# Reading a minibinder interface, replacement by replacement

The binder covers a patch of strands and neighboring loops on a carboxypeptidase regulatory-like domain-containing protein from Planctomycetota. This surface mixes aromatic, small and charged residues. The binder itself is a helical protein of 80 residues.

Target sequence: MNVKAAWMWRPAASLLFAITLSGCGGGDDGPPRAEVTGTVTLDGKLVEGAGLQFISEGPTGITAYGRSDANGQYVMHFGASRTGAGIGKNRVRITSDDFVTVGDEKFESTEVFPPKYNVKSEEFVEVKEGDNVFDFKCESGGFKPKKPKSTGGT

Starting binder: VTYEELERAYDELFDALNGTDDDEEVMRKFRRFMRAFREFMREHPSSEEQRKARRLYENMIGMFSFNWKLRQLRRKARRQ

Modelled complex:
């Protein structure tokens, strides 16, 4: 009569932690977005050449970009062929670039927007499903760009 | 250069502006986008195609200029 405990397996080497996720989801359609348009004024005057940045707040946030045209109108873009900005709360930054026109005056290489509209921005908008229109009525508040005084020297 | 190639160059630079601190990578992609844009404009005389490409260019110049200012400000702050 053979009484043998022939069973003595301790496969305790199964403690493999699976590193399954190397990151977030891969390049799908991108986060939910909605169309955003509007105008930019400074002291009641249309601004051509204002750069707008909509920074989506949240874990999958995106940054959309727009630029105001000769009528002070902008359209937000998310990449080359996609329009819109991320649905939800967005921080807004507005700057001028190498040329900006305010009313009848043109400003070269001069920031015309006070810091509270760009580097110190605490302005937010809520982007909702459907078409959004945000008009930015900025005020210089004593912040004045230096303008070259030209006597017409061409 | 096709419009799709121009869009790809735009998107690569767009992503780099928002995703990396490597200024040399950003500048390489900016120069690549600028080359693609100039070549596209030269090869595509249609006013519709040029308007489309010009919109991409204007949007990128605004975004790049602002982002580049912020990068310079961050570098200056670290040296102090």
């Amino acid at each position: 009569m053979n009484v043998k405990a022939a069973w003595m397996w301790r496969p305790a080497a199964s403690l493999l932690f699976a590193i399954t996720l190397s990151g977030c989801g891969g390049g799908d359609d991108g986060p939910p977005r909605a169309e955003v348009t509007g105008t930019v004024t400074l002291d009641g005057k249309l601004v051509e050449g204002a750069g707008l940045q909509f920074i989506s707040e949240g874990p999958t946030g995106i940054t959309a970009y727009g630029r105001s045209d000769a009528n002070g109108q902008y359209v937000m873009h998310f990449g080359a062929s996609r329009t819109g900005a991320g649905i939800g709360k967005n921080r807004v930054r507005i700057t001028s670039d190498d040329f900006v026109t305010v009313g009848d005056e043109k400003f070269e290489s001069t920031e015309v927007f006070p810091p509270k509209y760009n580097v110190k921005s605490e302005e937010f908008v809520e982007v909702k499903e459907g078409d959004n229109v945000f008009d930015f009525k900025c005020e210089s508040g004593g912040f004045k760009p230096k303008k070259p005084k030209s006597t017409g020297g061409t | 250069v096709t419009y799709e190639e121009l869009e790809r160059a735009y998107d690569e630079l767009f992503d780099a502006l928002n995703g990396t601190d490597d200024d040399e990578e950003v500048m390489r992609k900016f120069r690549r986008f600028m080359r693609a844009f100039r070549e596209f404009m030269r090869e595509h005389p249609s006013s519709e195609e040029q308007r489309k490409a010009r919109r991409l260019y204007e949007n990128m110049i605004g975004m790049f200029s602002f982002n580049w200012k912020l990068r310079q400000l961050r570098r200056k702050a670290r040296r102090q």

All structures and binding effects here come from a computer model, not from measurement.

At the start, binder helix 1 lies against the target loop containing F78, G79 and A80, while helix 3 meets target strand residues Q53, Y65 and T95. Each step modifies the current lead, the best design so far, and is compared with it. Residues belong to the binder unless marked as the target's.

## Step 1: Y10Q

What is the predicted binding outcome of Y10Q? A reduction. In helix 1, Y10 rests against target G79 and A80, and with glutamine the model cannot place the binder reliably. A flexible, polar amide probably covers these small loop residues less well than a ring.

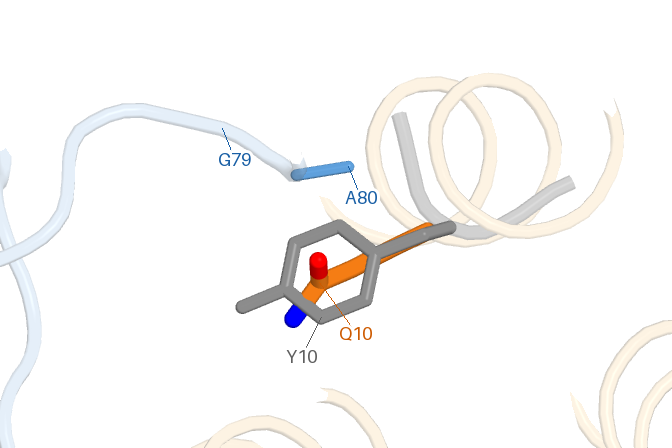
Y10Q overlaid on the earlier pose, with the old side chain gray, the new one orange, and target G79 and A80 blue. These views use one predicted model apiece and draw its polar contacts as dashes; only those that persist from model to model count as bonds in the text.

## Step 2: Y10N, L56A and S65Y

Do Y10N, L56A and S65Y together help or hurt? They hurt predicted binding. Y10 and helix 3 residue L56 originally share target A80, while S65 grazes target D97. The variant has no dependable placement. Lost nonpolar cover over the loop is a plausible cause, but no single replacement can be blamed.

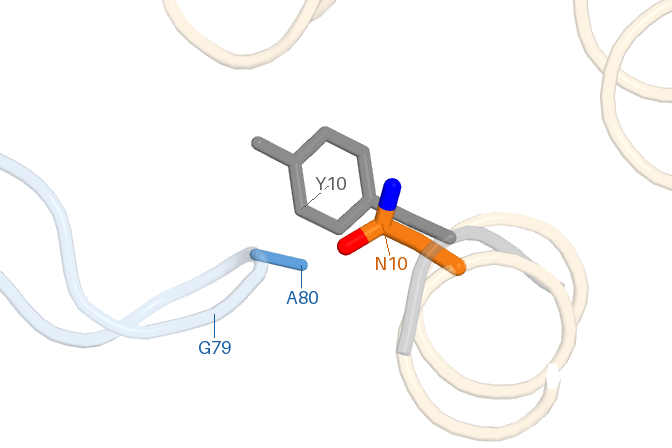
Y10N overlaid on the earlier pose, beside target G79 and A80.

## Step 3: Y10V

True or false: Y10V would boost affinity for the target. False; predicted affinity stays level. Valine keeps contact with target A80 but loses target G79. The binder shifts, bringing M27 and F30 onto target V102 and pairing R38 with target E105. These gains may offset the smaller side chain.

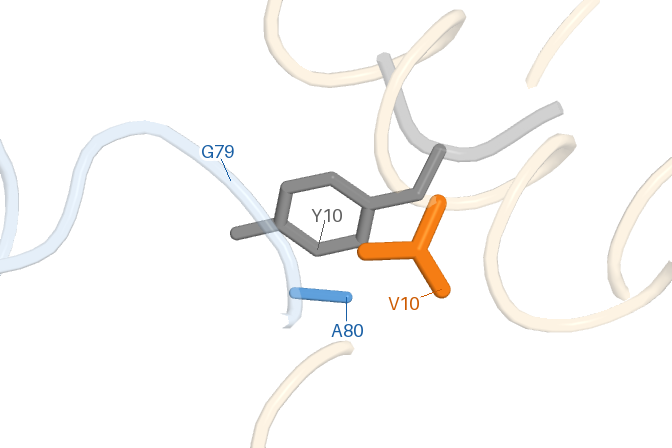
Y10V beside target G79 and A80.

## Step 4: Y10F

What does Y10F do to modelled binding? There is no meaningful shift. Phenylalanine still covers target G79 and A80, so the hydroxyl appears dispensable. As the binder moves, F30, R38 and I61 reach target V102, E105 and F107 respectively, while K69 loses its salt bridge to target E111. The starting design remains the current lead.

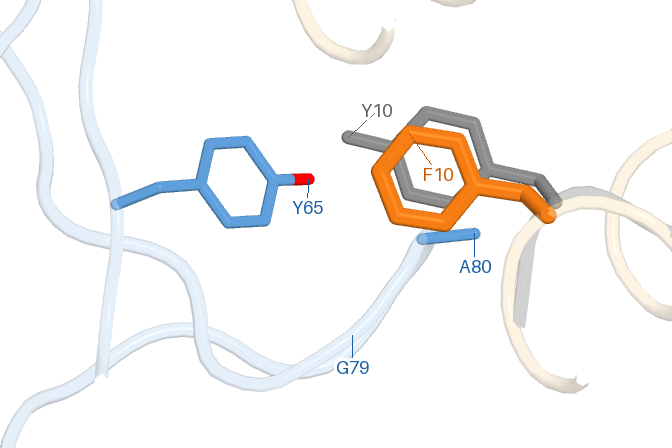
Y10F near target Y65, G79 and A80, with the old binder overlaid on the new pose.

## Step 5: E7N, Y10W and L56I

Does combining E7N, Y10W and L56I help or hurt? It hurts, in the prediction. The original residues all touch target A80, and the variant finds no convincing fit. Tryptophan may be too bulky, although the shorter asparagine or differently branched isoleucine could also be responsible.

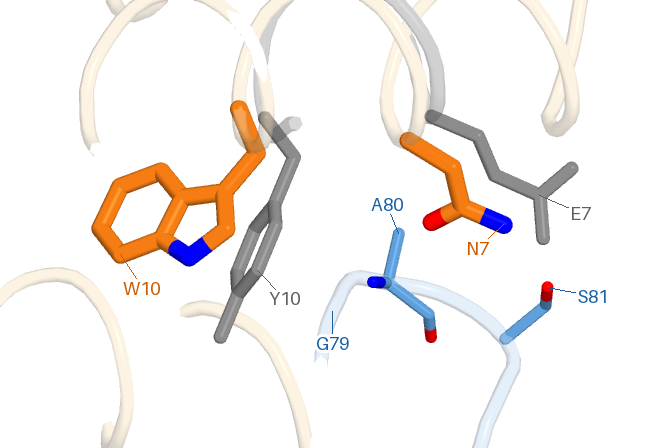
Y10W and E7N overlaid on the earlier pose, near target G79, A80 and S81.

## Step 6: F14M

True or false: F14M would strengthen binding. False; computed affinity goes down. F14 in helix 1 sits against target F78 and G79, and methionine leaves the binder's position uncertain. Both side chains are nonpolar, which suggests that the flat, rigid ring matters.

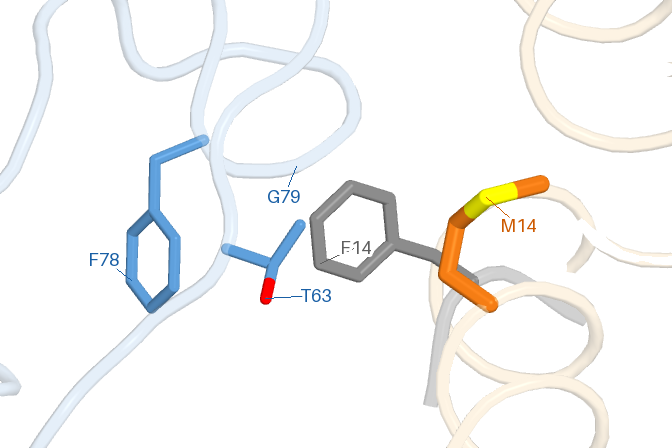
F14M overlaid on the earlier pose, near target T63, F78 and G79.

## Step 7: F66S

What outcome is expected from F66S? No meaningful change. The helix 3 ring spans target Q53, Y65 and T95, whereas serine hydrogen bonds to target T95. The binder resettles, with N18 bonding to the backbone of target T63, and F30 and I61 meeting target V102 and F107. This may compensate for the missing ring.

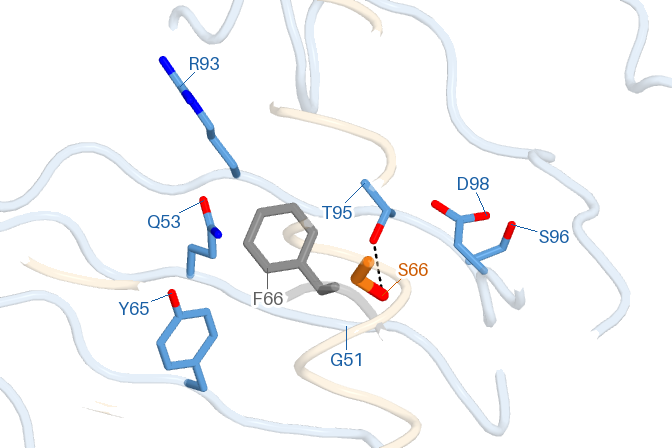
F66S among target Q53, Y65, R93 and T95.

## Step 8: R32E

Does R32E help or hurt predicted binding? Neither. This helix 2 position makes no lasting target contact with either side chain, which probably explains why reversing its charge matters so little.

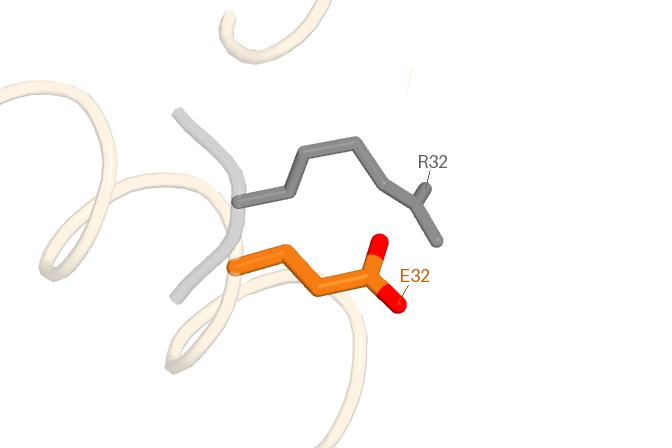
R32E, with no target residue near enough to draw.

## Step 9: E58L

True or false: E58L would raise affinity. True, predicted affinity goes up. E58 in helix 3 only brushes target R67 despite their opposite charges. Leucine nestles against it, plausibly using the nonpolar stretch of the arginine side chain.

The binder also shifts. M27 meets target V102, I61 meets target F107, and R38 forms a salt bridge with target E105, while K69 loses its bridge to target E111. This variant becomes the current lead.

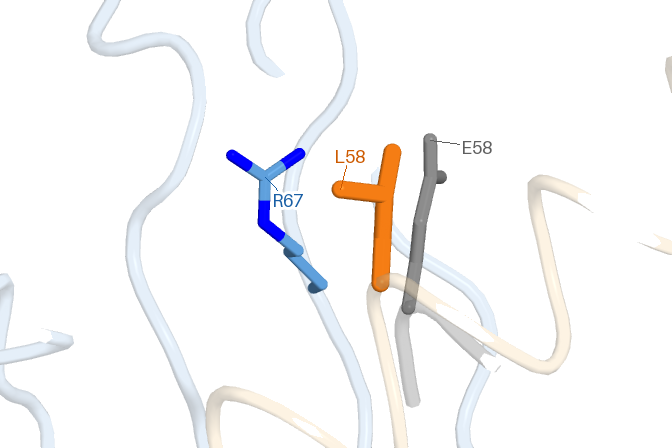
E58L beside target R67.

## Step 10: K69R

What is the computed binding outcome of K69R? No appreciable shift. In the current lead, this helix 4 lysine merely skims target V100, and arginine only skims target F99. The charge is preserved, and neither side chain finds a firm partner.

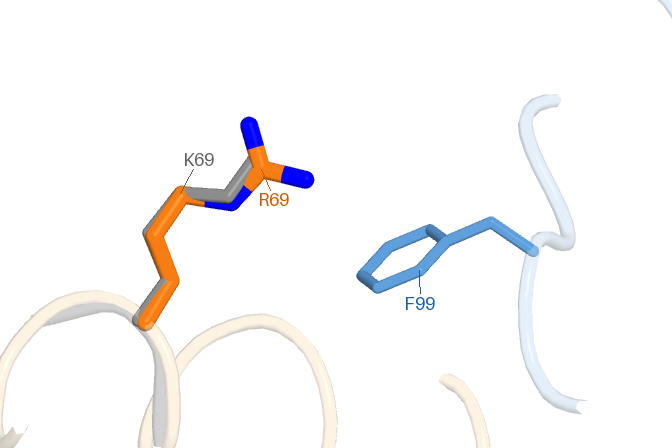
K69R near target F99, with the old binder overlaid on the new pose.

## Step 11: F14I and L56N

Do F14I and L56N help or hurt? They hurt predicted binding severely. F14 covers target F78 and G79, and L56 touches target A80; after the replacements, no reliable arrangement emerges. Removing a ring and adding polarity may undermine the same loop contact, though their effects cannot be separated.

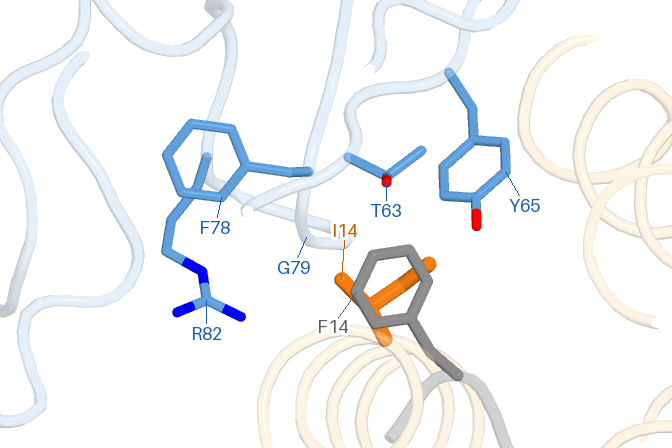
F14I near target T63, Y65, F78 and G79.

## Step 12: F14Y and F66W

True or false: F14Y with F66W would boost affinity. False; modelled affinity stays level. Y14 keeps target F78, loses target G79 and hydrogen bonds to the backbone of target T63. W66 retains target Q53 and R93, adds a hydrogen bond to the former, and trades target T95 for V119.

R55 and the L58 backbone also gain hydrogen bonds. The contacts do not explain why these additions bring no benefit.

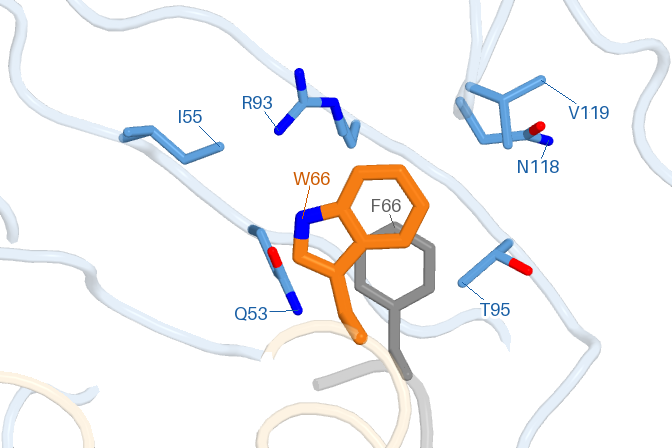
F66W among target Q53, R93, T95 and V119.

## Step 13: F14I and F66Y

What is predicted for F14I with F66Y? A reduction in binding. I14 still touches target F78 and G79, while Y66 keeps target Q53 and T95 but loses target R93. New polar contacts from E7, D15 and N18 do not rescue the design. A preference for a ring at position 14 would agree with step 6, but F66Y may contribute.

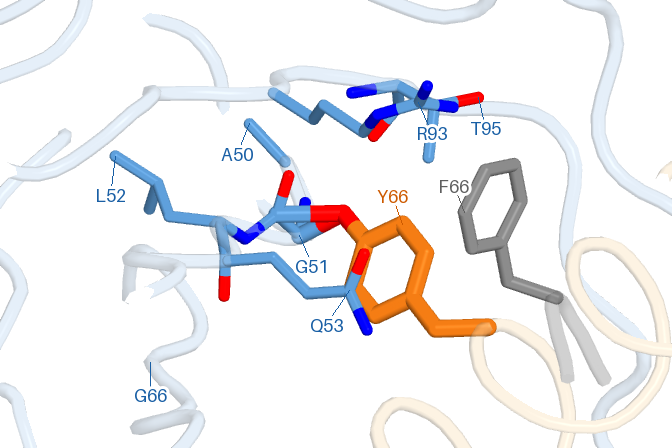
F66Y among target Q53, R93 and T95.

## Step 14: N59L

Does N59L help or hurt? It helps predicted binding. N59 in helix 3 scarcely reaches target R67, whereas leucine lies against target Y65, G66 and H77. A nonpolar side chain probably suits this ring-lined patch better than an amide.

The binder adjusts, adding a hydrogen bond from the L58 backbone to target R67 and bringing I61 and F64 onto target D98 and V100. F14 loses target G79. N59L joins E58L in the current lead.

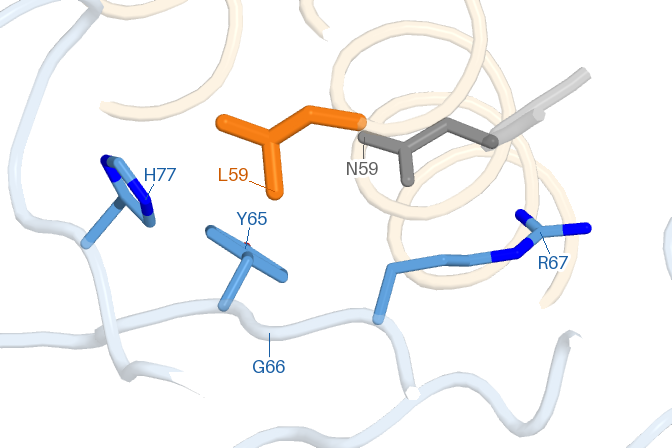
N59L beside target Y65, G66, R67 and H77.

## Step 15: K69R

True or false: K69R would increase affinity in this new setting. False; expected affinity stays level. K69 now forms a salt bridge with target D97, and arginine, also positive, reproduces it. Added contacts from F30, L58 and I61 bring no clear advantage, so lysine stays.

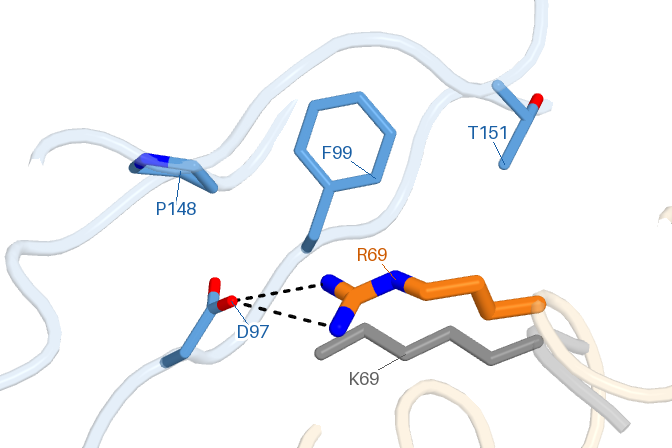
K69R near target D97 and F99, with the old binder overlaid on the new pose.

## Step 16: G62S, K69R and L70F

What is the modelled outcome of G62S, K69R and L70F together? An improvement. G62 hardly meets target R67 and D98, but serine hydrogen bonds to that arginine. R69 keeps the bridge to target D97, adds one to target E111 and hydrogen bonds to target T95. F70 reaches target R93 and V119, where leucine had no persistent contact.

The L58 backbone bond to target R67 is lost. Each replacement adds contacts and none can take sole credit; all three enter the current lead.

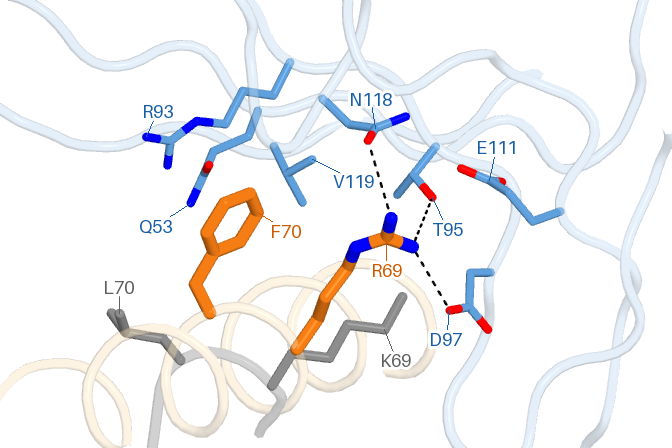
K69R and L70F near target R93, T95, D97, E111 and V119.

## Step 17: Y10F and L73I

Do Y10F and L73I help or hurt? They help, by the model's prediction. F10 covers target G79 and A80 as tyrosine did, and position 73 in helix 4 holds no stable contact before or after.

The binder shifts: F14 regains target G79, S65 hydrogen bonds to the backbone of target D97, and R71 forms a salt bridge with that aspartate. R69 releases target T95 and E111, and F70 leaves target R93. Local contacts do not explain the gain, which may come from the repositioning. Both replacements are kept.

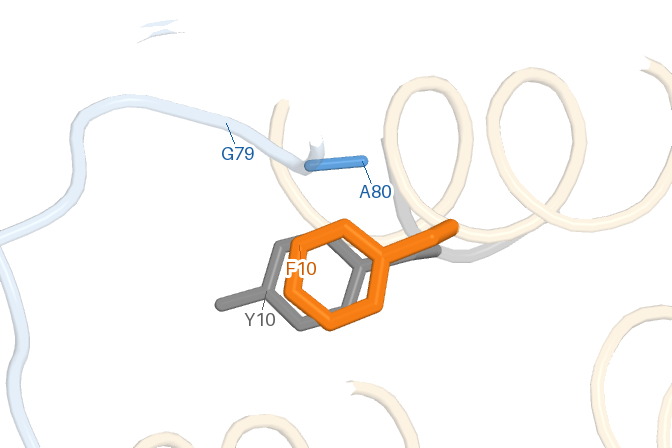
Y10F beside target G79 and A80.

## What this target wants from a binder

The best design comes from step 17 and carries Y10F, E58L, N59L, G62S, K69R, L70F and L73I. Its predicted binding is far better than the starting design's, and its interface is modelled with confidence.

Final binder: VTYEELERAFDELFDALNGTDDDEEVMRKFRRFMRAFREFMREHPSSEEQRKARRLYLLMISMFSFNWRFRQIRRKARRQ

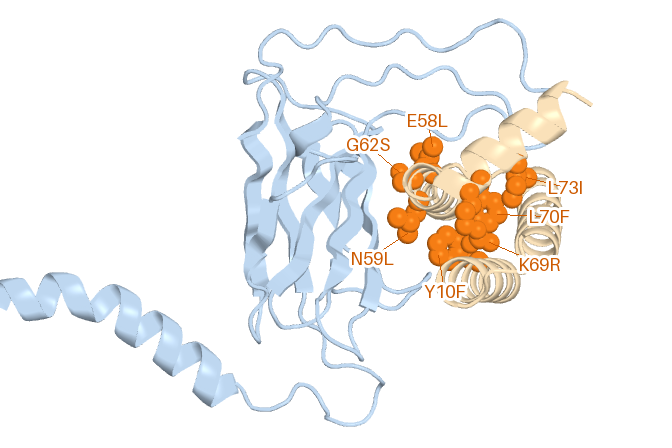
The final complex, with the target pale blue, the binder pale orange and side chains that differ from the start as orange spheres.

Over the target's F78–A80 loop, the predictions favor a ring at position 14 and nonpolar surface at position 10, where phenylalanine, tyrosine and valine are tolerated. They disfavor glutamine at 10 and methionine at 14. Keeping L56 and avoiding I14 or W10 looks prudent, although that evidence comes only from combined replacements.

On the target's strands, the clearest predicted gains come from leucines at 58 and 59, against target R67 and the Y65, G66 and H77 patch. S62, R69 and F70 are favored as a group, as is the pair F10 and I73, but K69R or Y10F alone makes little difference where tried. F66 contacts this face broadly, yet serine is tolerated there in the starting design.

Around this core, the final model places M27 and F30 on target V102, Y57 and I61 on target F107, and positive R38 and R71 beside acidic target E105 and D97. Overall, the predictions favor well-fitted nonpolar contacts supported by polar partners, while extra hydrogen bonds do not reliably improve a design.